# Fitting a minibinder to a peptidoglycan binding-like domain

The surface this binder covers spans helices, strands and loops, with aromatic and other nonpolar side chains lying among charged ones. It belongs to a peptidoglycan binding-like domain-containing protein from Hyphomicrobiales. The binder, 65 residues long, meets it with two helices and their connecting loop. All structures and outcomes here are computed predictions, untested by experiment.

Target sequence: MAKILDFTDDQIFFTVTMGVGPGRANNRDDVTLVQYYLNLWISHESVAAERRQFGEGARQLLATDGIIGPKTKARIKMFELWMNDMDPKRRGDGCIDRMPNDRPGYQRADGSSGVCMIFYLNQYVVEFYEPVYGNLLNLTRRPDFPPRLRSLVNRYSARVA

Starting binder: SRVLELRREFFRKVLALVRRFYEERRRSGLDGFFSEEQREEIKALWKERNSALNEEIRKEERERQ

Backbone model:
Amino acid sequence: MAKILDFTDDQIFFTVTMGVGPGRANNRDDVTLVQYYLNLWISHESVAAERRQFGEGARQLLATDGIIGPKTKARIKMFELWMNDMDPKRRGDGCIDRMPNDRPGYQRADGSSGVCMIFYLNQYVVEFYEPVYGNLLNLTRRPDFPPRLRSLVNRYSARVA
Amino acid sequence: SRVLELRREFFRKVLALVRRFYEERRRSGLDGFFSEEQREEIKALWKERNSALNEEIRKEERERQ
């Protein structure tokens, strides 16, 4: 089951609880969130050149069905490659893991620190989708917001009411 | 475009802050997300970004007239 973390007094992040990718639990809410965030990423004009470099399949949006298949796995790797360009010390294993103890970072084997991929996805949406800067909960107003994630948002809204 | 380059620039800046904040918290043995002070630094960077983007957007609008 995916979850929401409070980031600031007026911003939240969506995150995974079990992880997505080869060998991960791939629960439907986690996979749906990752598919949706990857769709927001690939749709933005900031990655138009990367879409062309990644081939014809990169233009097709993922079904946000919560089922991890070859297209979703490939899209995760595409985002990892894009993030390597933005953060050169980053190299992923094709997985979007939970933030351990809600920490946004991890330590590599060589002792250096990195940022969790799910944090990168959230921060990308904050930085590039300006209408949501007030709060990522505003994603629920988009026609493309996945219905499967509604219960997560409803539980969060009830808790903070 | 210039707006897109600014967004990429600020994205890199916030990622650098996040890496530093994580390292500070790890070395101090602190758990959880970010401290209130670290969250305020990110909010300040977002305010700076919004100001820069708004100015560039106004500049581009003037050039189209």
């Amino acid at each position: 089951m995916a979850k929401i973390l409070d980031f600031t007094d007026d911003q939240i992040f969506f995150t995974v609880t079990m992880g997505v990718g080869p060998g991960r639990a791939n629960n439907r809410d986690d996979v749906t969130l990752v598919q949706y965030y990857l769709n927001l990423w690939i749709s933005h004009e900031s990655v138009a050149a990367e879409r062309r470099q990644f081939g014809e399949g990169a233009r097709q949006l993922l079904a946000t069905d919560g089922i991890i298949g070859p297209k979703t796995k490939a899209r995760i790797k595409m985002f990892e490659l894009w993030m390597n360009d933005m953060d050169p010390k980053r190299r992923g294993d094709g997985c979007i893991d939970r933030m351990p103890n809600d920490r946004p970072g991890y330590q590599r084997a060589d002792g250096s620190s990195g940022v969790c991929m799910i944090f990168y996805l959230n921060q990308y949406v904050v930085e590039f989708y300006e209408p949501v800067y007030g709060n990522l909960l505003n994603l629920t107003r988009r026609p493309d917001f996945p219905p499967r994630l509604r219960s997560l948002v409803n539980r969060y809204s009830a808790r903070v009411a | 475009s210039r707006v897109l380059e600014l967004r990429r620039e600020f994205f890199r800046k916030v990622l650098a802050l996040v890496r530093r904040f994580y390292e500070e918290r790890r070395r101090s043995g602190l758990d959880g997300f970010f401290s209130e002070e670290q969250r305020e630094e990110i909010k300040a960077l977002w305010k700076e970004r919004n100001s820069a983007l708004n100015e560039e957007i106004r500049k581009e609008e003037r050039e189209r007239q």

Each mutant is made from, and compared with, the parent sequence, meaning the best design up to that point.

## 1. Arg39Phe

Would Arg39Phe outcompete the parent sequence for the target? No, it is predicted to lose heavily. In the binder's second helix, Arg39 lies against target Phe7 and Thr8 and hydrogen-bonds to the Phe7 backbone. A phenylalanine side chain cannot make that bond, but the mutant cannot be placed reliably on the target, so the cause remains uncertain.

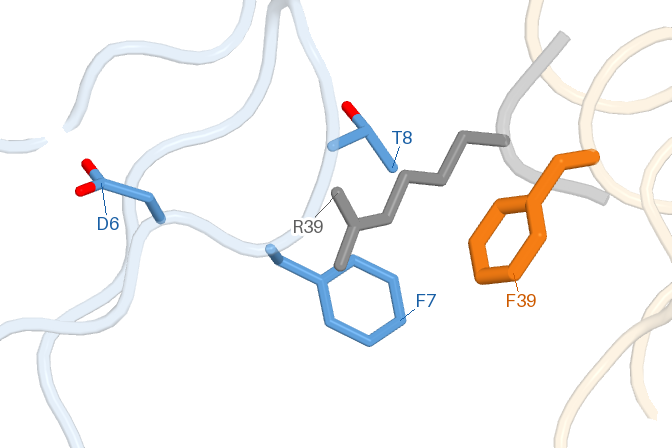
Arg39Phe, with the old side chain gray, the new one orange, and target Asp6, Phe7 and Thr8 blue. In every panel, a dashed line is a polar contact in that particular model; the text follows the consensus of the predictions, so the two can differ.

## 2. Phe33Tyr

Does Phe33Tyr improve binding? No, predicted binding is much worse. The binder's loop residue Phe33 nestles among target Phe7, Phe13, Pro104 and Phe119. Tyrosine keeps Phe7 but otherwise shifts to target Leu5, Asp102 and Arg103, perhaps because its hydroxyl is poorly suited to the nonpolar site.

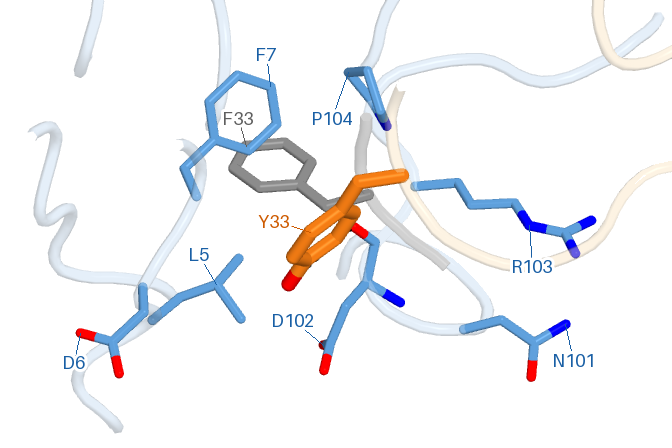
Phe33Tyr with target Leu5, Phe7, Asp102, Arg103 and Pro104.

## 3. Ile42Asp

Does Ile42Asp damage binding? It does; modelled binding suffers badly. Ile42, in the binder's second helix, rests on target Phe7, whereas aspartate finds no lasting partner. A short, charged side chain is probably a poor cover for that aromatic ring.

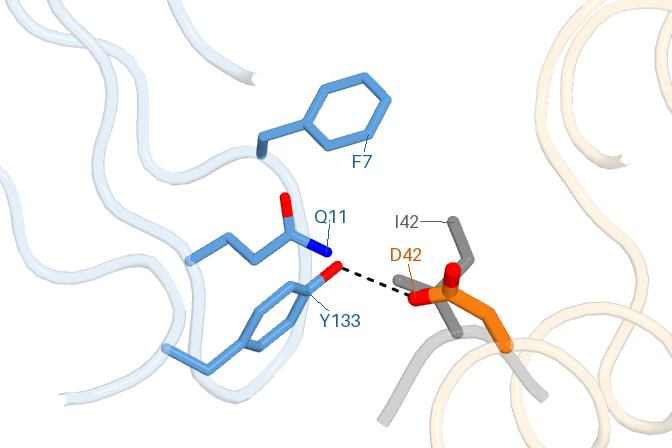
Ile42Asp with target Phe7, Gln11 and Tyr133.

## 4. Phe33Asn

Would Phe33Asn outcompete the parent sequence? No, it is expected to fall far behind. Asparagine gives up the ring's contacts with target Phe7, Phe13, Pro104 and Phe119 and makes no steady replacements. Together with the tyrosine result, this suggests that binder position 33 needs nonpolar bulk.

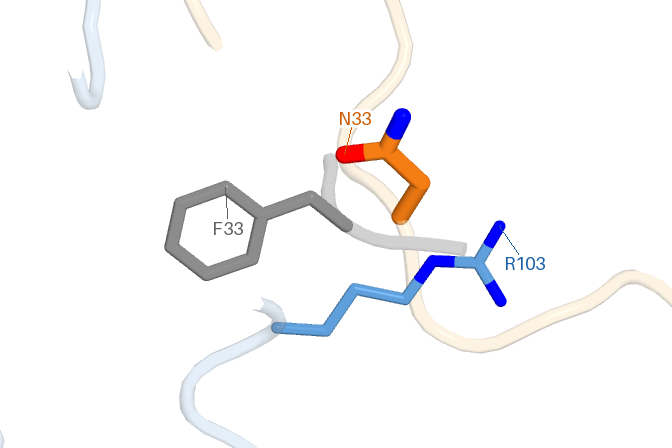
Phe33Asn near target Arg103, with the old binder overlaid on the new pose.

## 5. Arg12Leu

Does Arg12Leu improve binding? Yes, predicted binding improves, and the change joins the parent sequence. Both side chains reach from the binder's first helix to target Met86, but leucine is plausibly a better match for greasy methionine than charged arginine is. Binder Tyr22 also gains a hydrogen bond to the backbone of target Gln107.

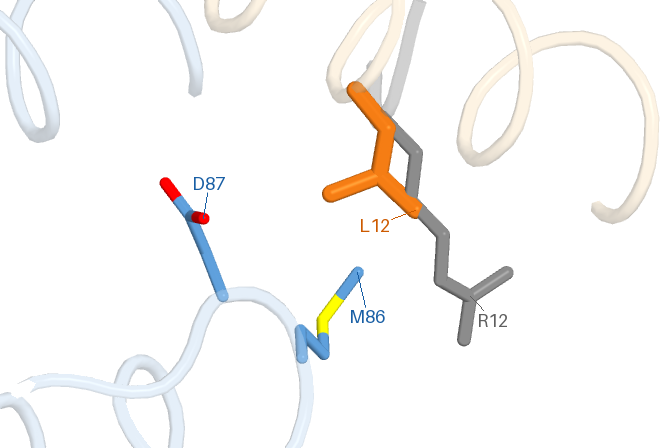
Arg12Leu with target Met86 and Asp87.

## 6. Arg49Gln

Does Arg49Gln harm binding? It doesn't; computed binding improves, and the change is carried forward. Arg49, in the binder's second helix, forms a salt bridge with target Glu127, which glutamine only grazes. That loss does not explain the gain. New contacts elsewhere may contribute: binder Asp31 hydrogen-bonds to target Asn101, and binder Lys43 pairs with target Asp10.

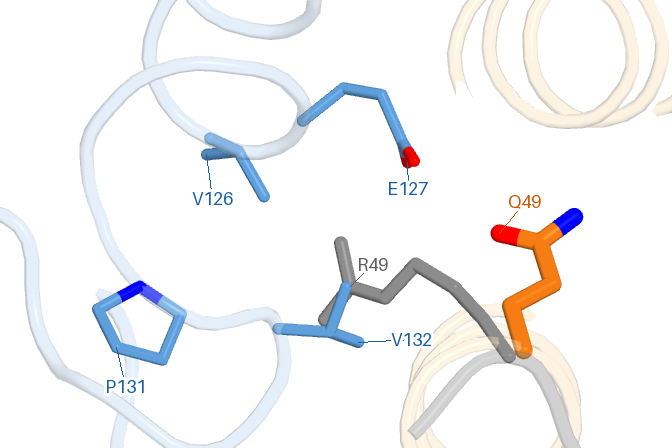
Arg49Gln with target Val126, Glu127, Pro131 and Val132.

## 7. Arg7Lys

Would Arg7Lys beat the parent sequence? No, it is predicted to lose. Arg7, in the binder's first helix, touches target Glu127 and Phe128 and hydrogen-bonds to the Glu127 backbone. Lysine retains only Phe128. Since the charge is unchanged, arginine's reach and hydrogen-bonding geometry seem to matter.

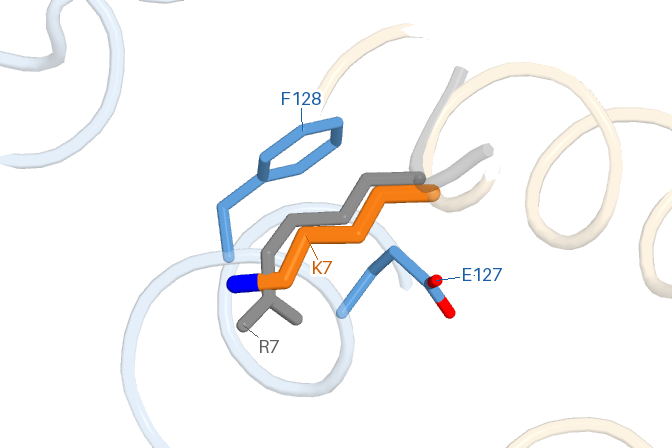
Arg7Lys with target Glu127 and Phe128.

## 8. Leu53Trp

Does Leu53Trp strengthen binding? No, modelled binding is far weaker. Leu53, in the binder's second helix, merely brushes target Glu127, and tryptophan makes similarly faint contact with target Val132. These contacts explain little, though the bulky ring may unsettle the helix: binder Trp46 loses a hydrogen bond to target Gln123.

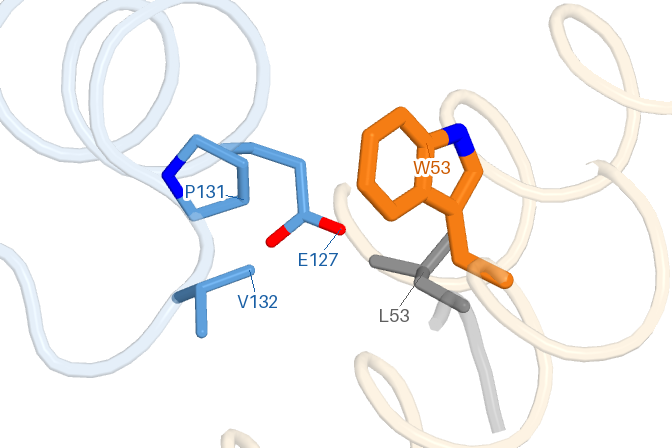
Leu53Trp with target Glu127, Pro131 and Val132.

## 9. Arg39Val

Does Arg39Val damage binding? It does; predicted binding suffers. Valine touches target Thr8 but gives up arginine's packing and backbone hydrogen bond with target Phe7. Neither valine nor phenylalanine can supply that bond, which may be why both fall behind.

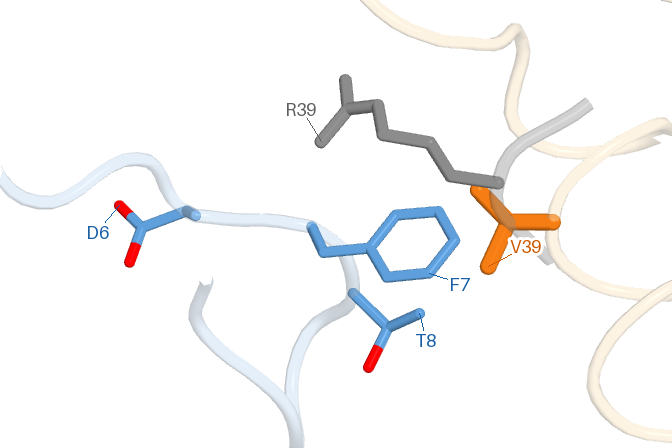
Arg39Val with target Asp6, Phe7 and Thr8.

## 10. Ile42Trp

Would Ile42Trp outcompete the parent sequence? No, it is expected to lose by a wide margin. Tryptophan keeps target Phe7 and adds Thr8 and Gln11, but binder Phe11 loses target Glu127 and Phe128, and binder Val18 loses target Val115. Extra bulk on the second helix may pry the first out of position.

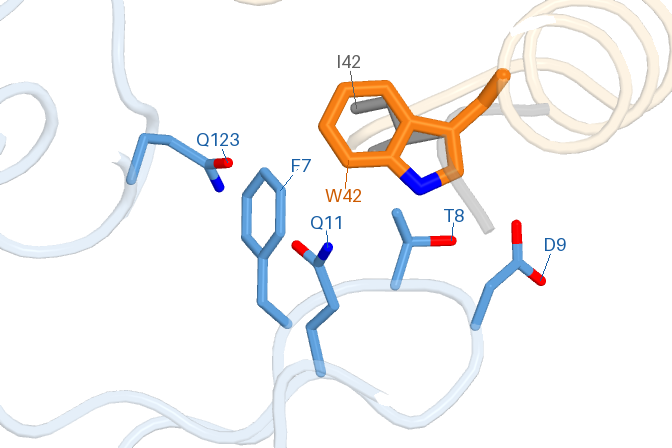
Ile42Trp with target Phe7, Thr8, Asp9, Gln11 and Gln123.

## 11. Val18His

Does Val18His improve binding? No, computed binding is much worse. Val18, in the binder's first helix, sits against target Val115 and Phe119. Histidine may be too large and polar for this spot, although the mutant yields no trustworthy bound structure to confirm it.

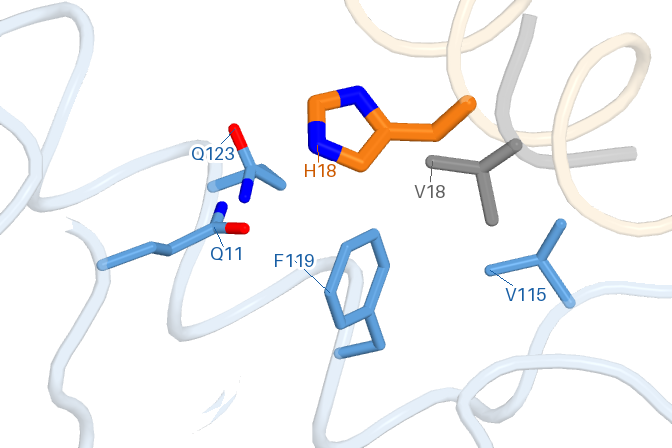
Val18His with target Gln11, Val115, Phe119 and Gln123.

## 12. Phe34Ile

Does Phe34Ile harm binding? It does; predicted binding weakens. Phe34, in the binder's loop, contacts target Phe7, Pro104 and Phe119, while isoleucine reaches only Phe7. Its shape, branched close to the backbone, may fit this site poorly.

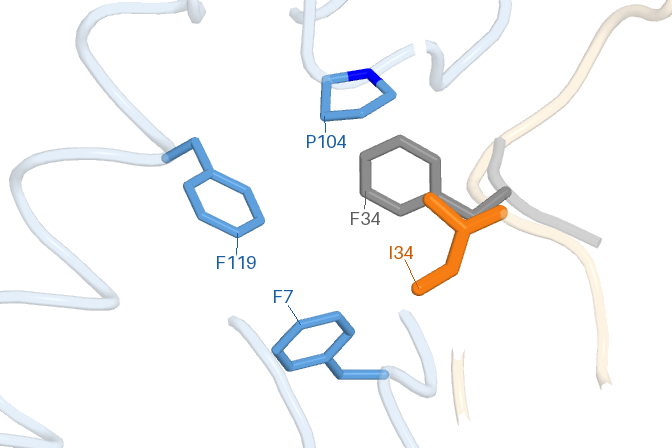
Phe34Ile with target Phe7, Pro104 and Phe119.

## 13. Gly32Ser

Would Gly32Ser beat the parent sequence? No, it is predicted to trail far behind. Binder Gly32 skims the target loop from Asn101 to Pro104. Serine holds no steady contact, and neighbouring binder Asp31 loses its hydrogen bond to target Asn101. Glycine may permit a loop shape that serine disfavors.

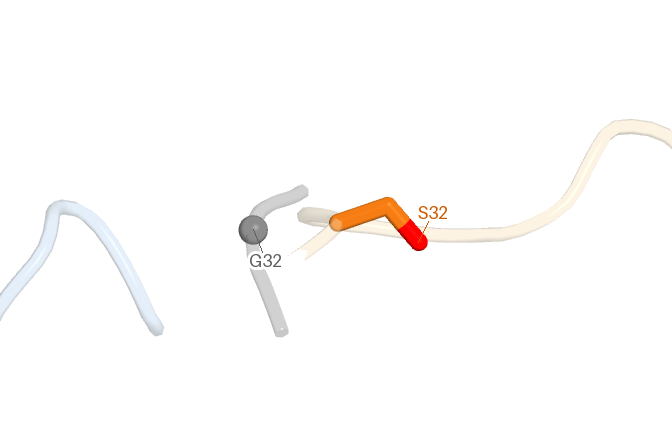
Gly32Ser, with the old binder overlaid on the new pose and no target residue near enough to draw.

## 14. Asp31Gln

Does Asp31Gln strengthen binding? No, modelled binding is weaker. From the binder's loop, Asp31 hydrogen-bonds to target Asn101 and forms a salt bridge with target Arg103. Neutral glutamine loses both and scarcely reaches Arg103, suggesting that a short, acidic side chain suits this site.

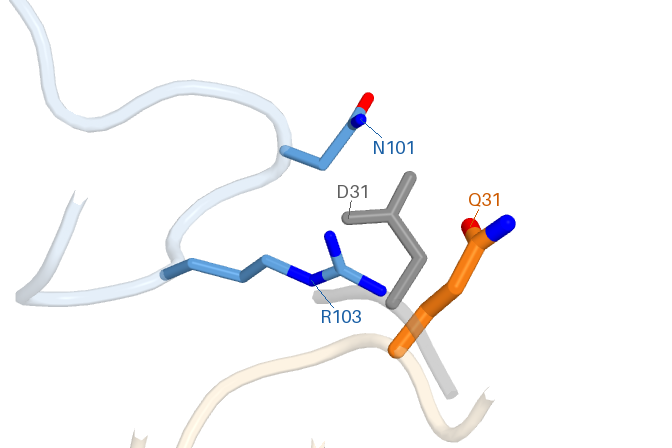
Asp31Gln with target Asn101 and Arg103.

## 15. Phe34Leu

Does Phe34Leu damage binding? It doesn't; predicted binding improves, and the change enters the parent sequence. Leucine releases target Phe7 and Phe119 but keeps Pro104, which isoleucine loses, so that contact may matter more than an aromatic ring. Binder Trp46 also gains target Tyr133. Binder Leu15 and Val18 add packing too, but they do so in several losing mutants as well.

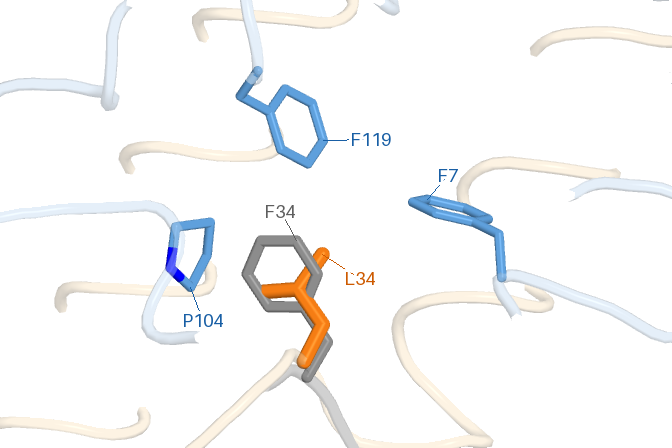
Phe34Leu with target Phe7, Pro104 and Phe119.

## 16. Trp46Tyr

Would Trp46Tyr outcompete the parent sequence? No, it is expected to lose. Trp46, in the binder's second helix, spreads across target Phe7, Gln11, Gln123, Val126 and Tyr133. Tyrosine preserves the hydrogen bond to Gln123 but packs only against Phe7, so the broader ring probably accounts for tryptophan's advantage.

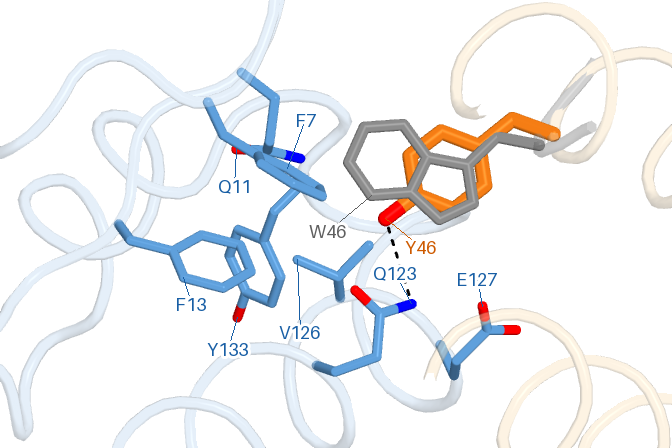
Trp46Tyr with target Phe7, Gln11, Gln123, Val126 and Tyr133.

## The resulting design

The best design is Arg12Leu + Arg49Gln + Phe34Leu. It is predicted to bind far better than the starting binder, and its interface is modelled with confidence.

Final binder: SRVLELRREFFLKVLALVRRFYEERRRSGLDGFLSEEQREEIKALWKEQNSALNEEIRKEERERQ

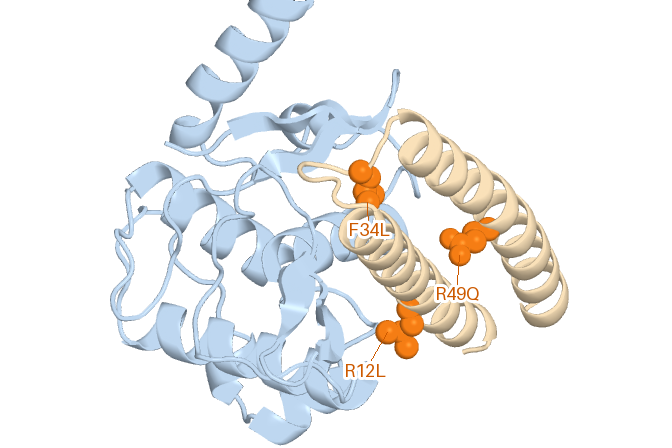
The final complex, with the target pale blue, the binder pale orange and the changed side chains as orange spheres.

## What this target wants from a binder

The predictions favor closely fitted nonpolar side chains around target Phe7, Pro104 and Phe119: on the binder, compact Val18 and Ile42, aromatic Phe33, Leu34 and broad Trp46. Binder Phe11 and Leu15 also cover much of the target's helical surface, though no mutant tests them. Leucine is preferred to arginine at binder position 12, beside target Met86, as is glutamine at position 49, which hydrogen-bonds to target Tyr133 in the final model.

Around this packing, the predictions favor binder Arg7 and Arg39 for their hydrogen bonds to the target backbone, Asp31 opposite target Arg103, and Gly32 in the binder's loop. They disfavor polar groups at binder positions 18, 33 and 42, isoleucine at 34, the smaller tyrosine ring at 46, and tryptophan's bulk at 42 or 53.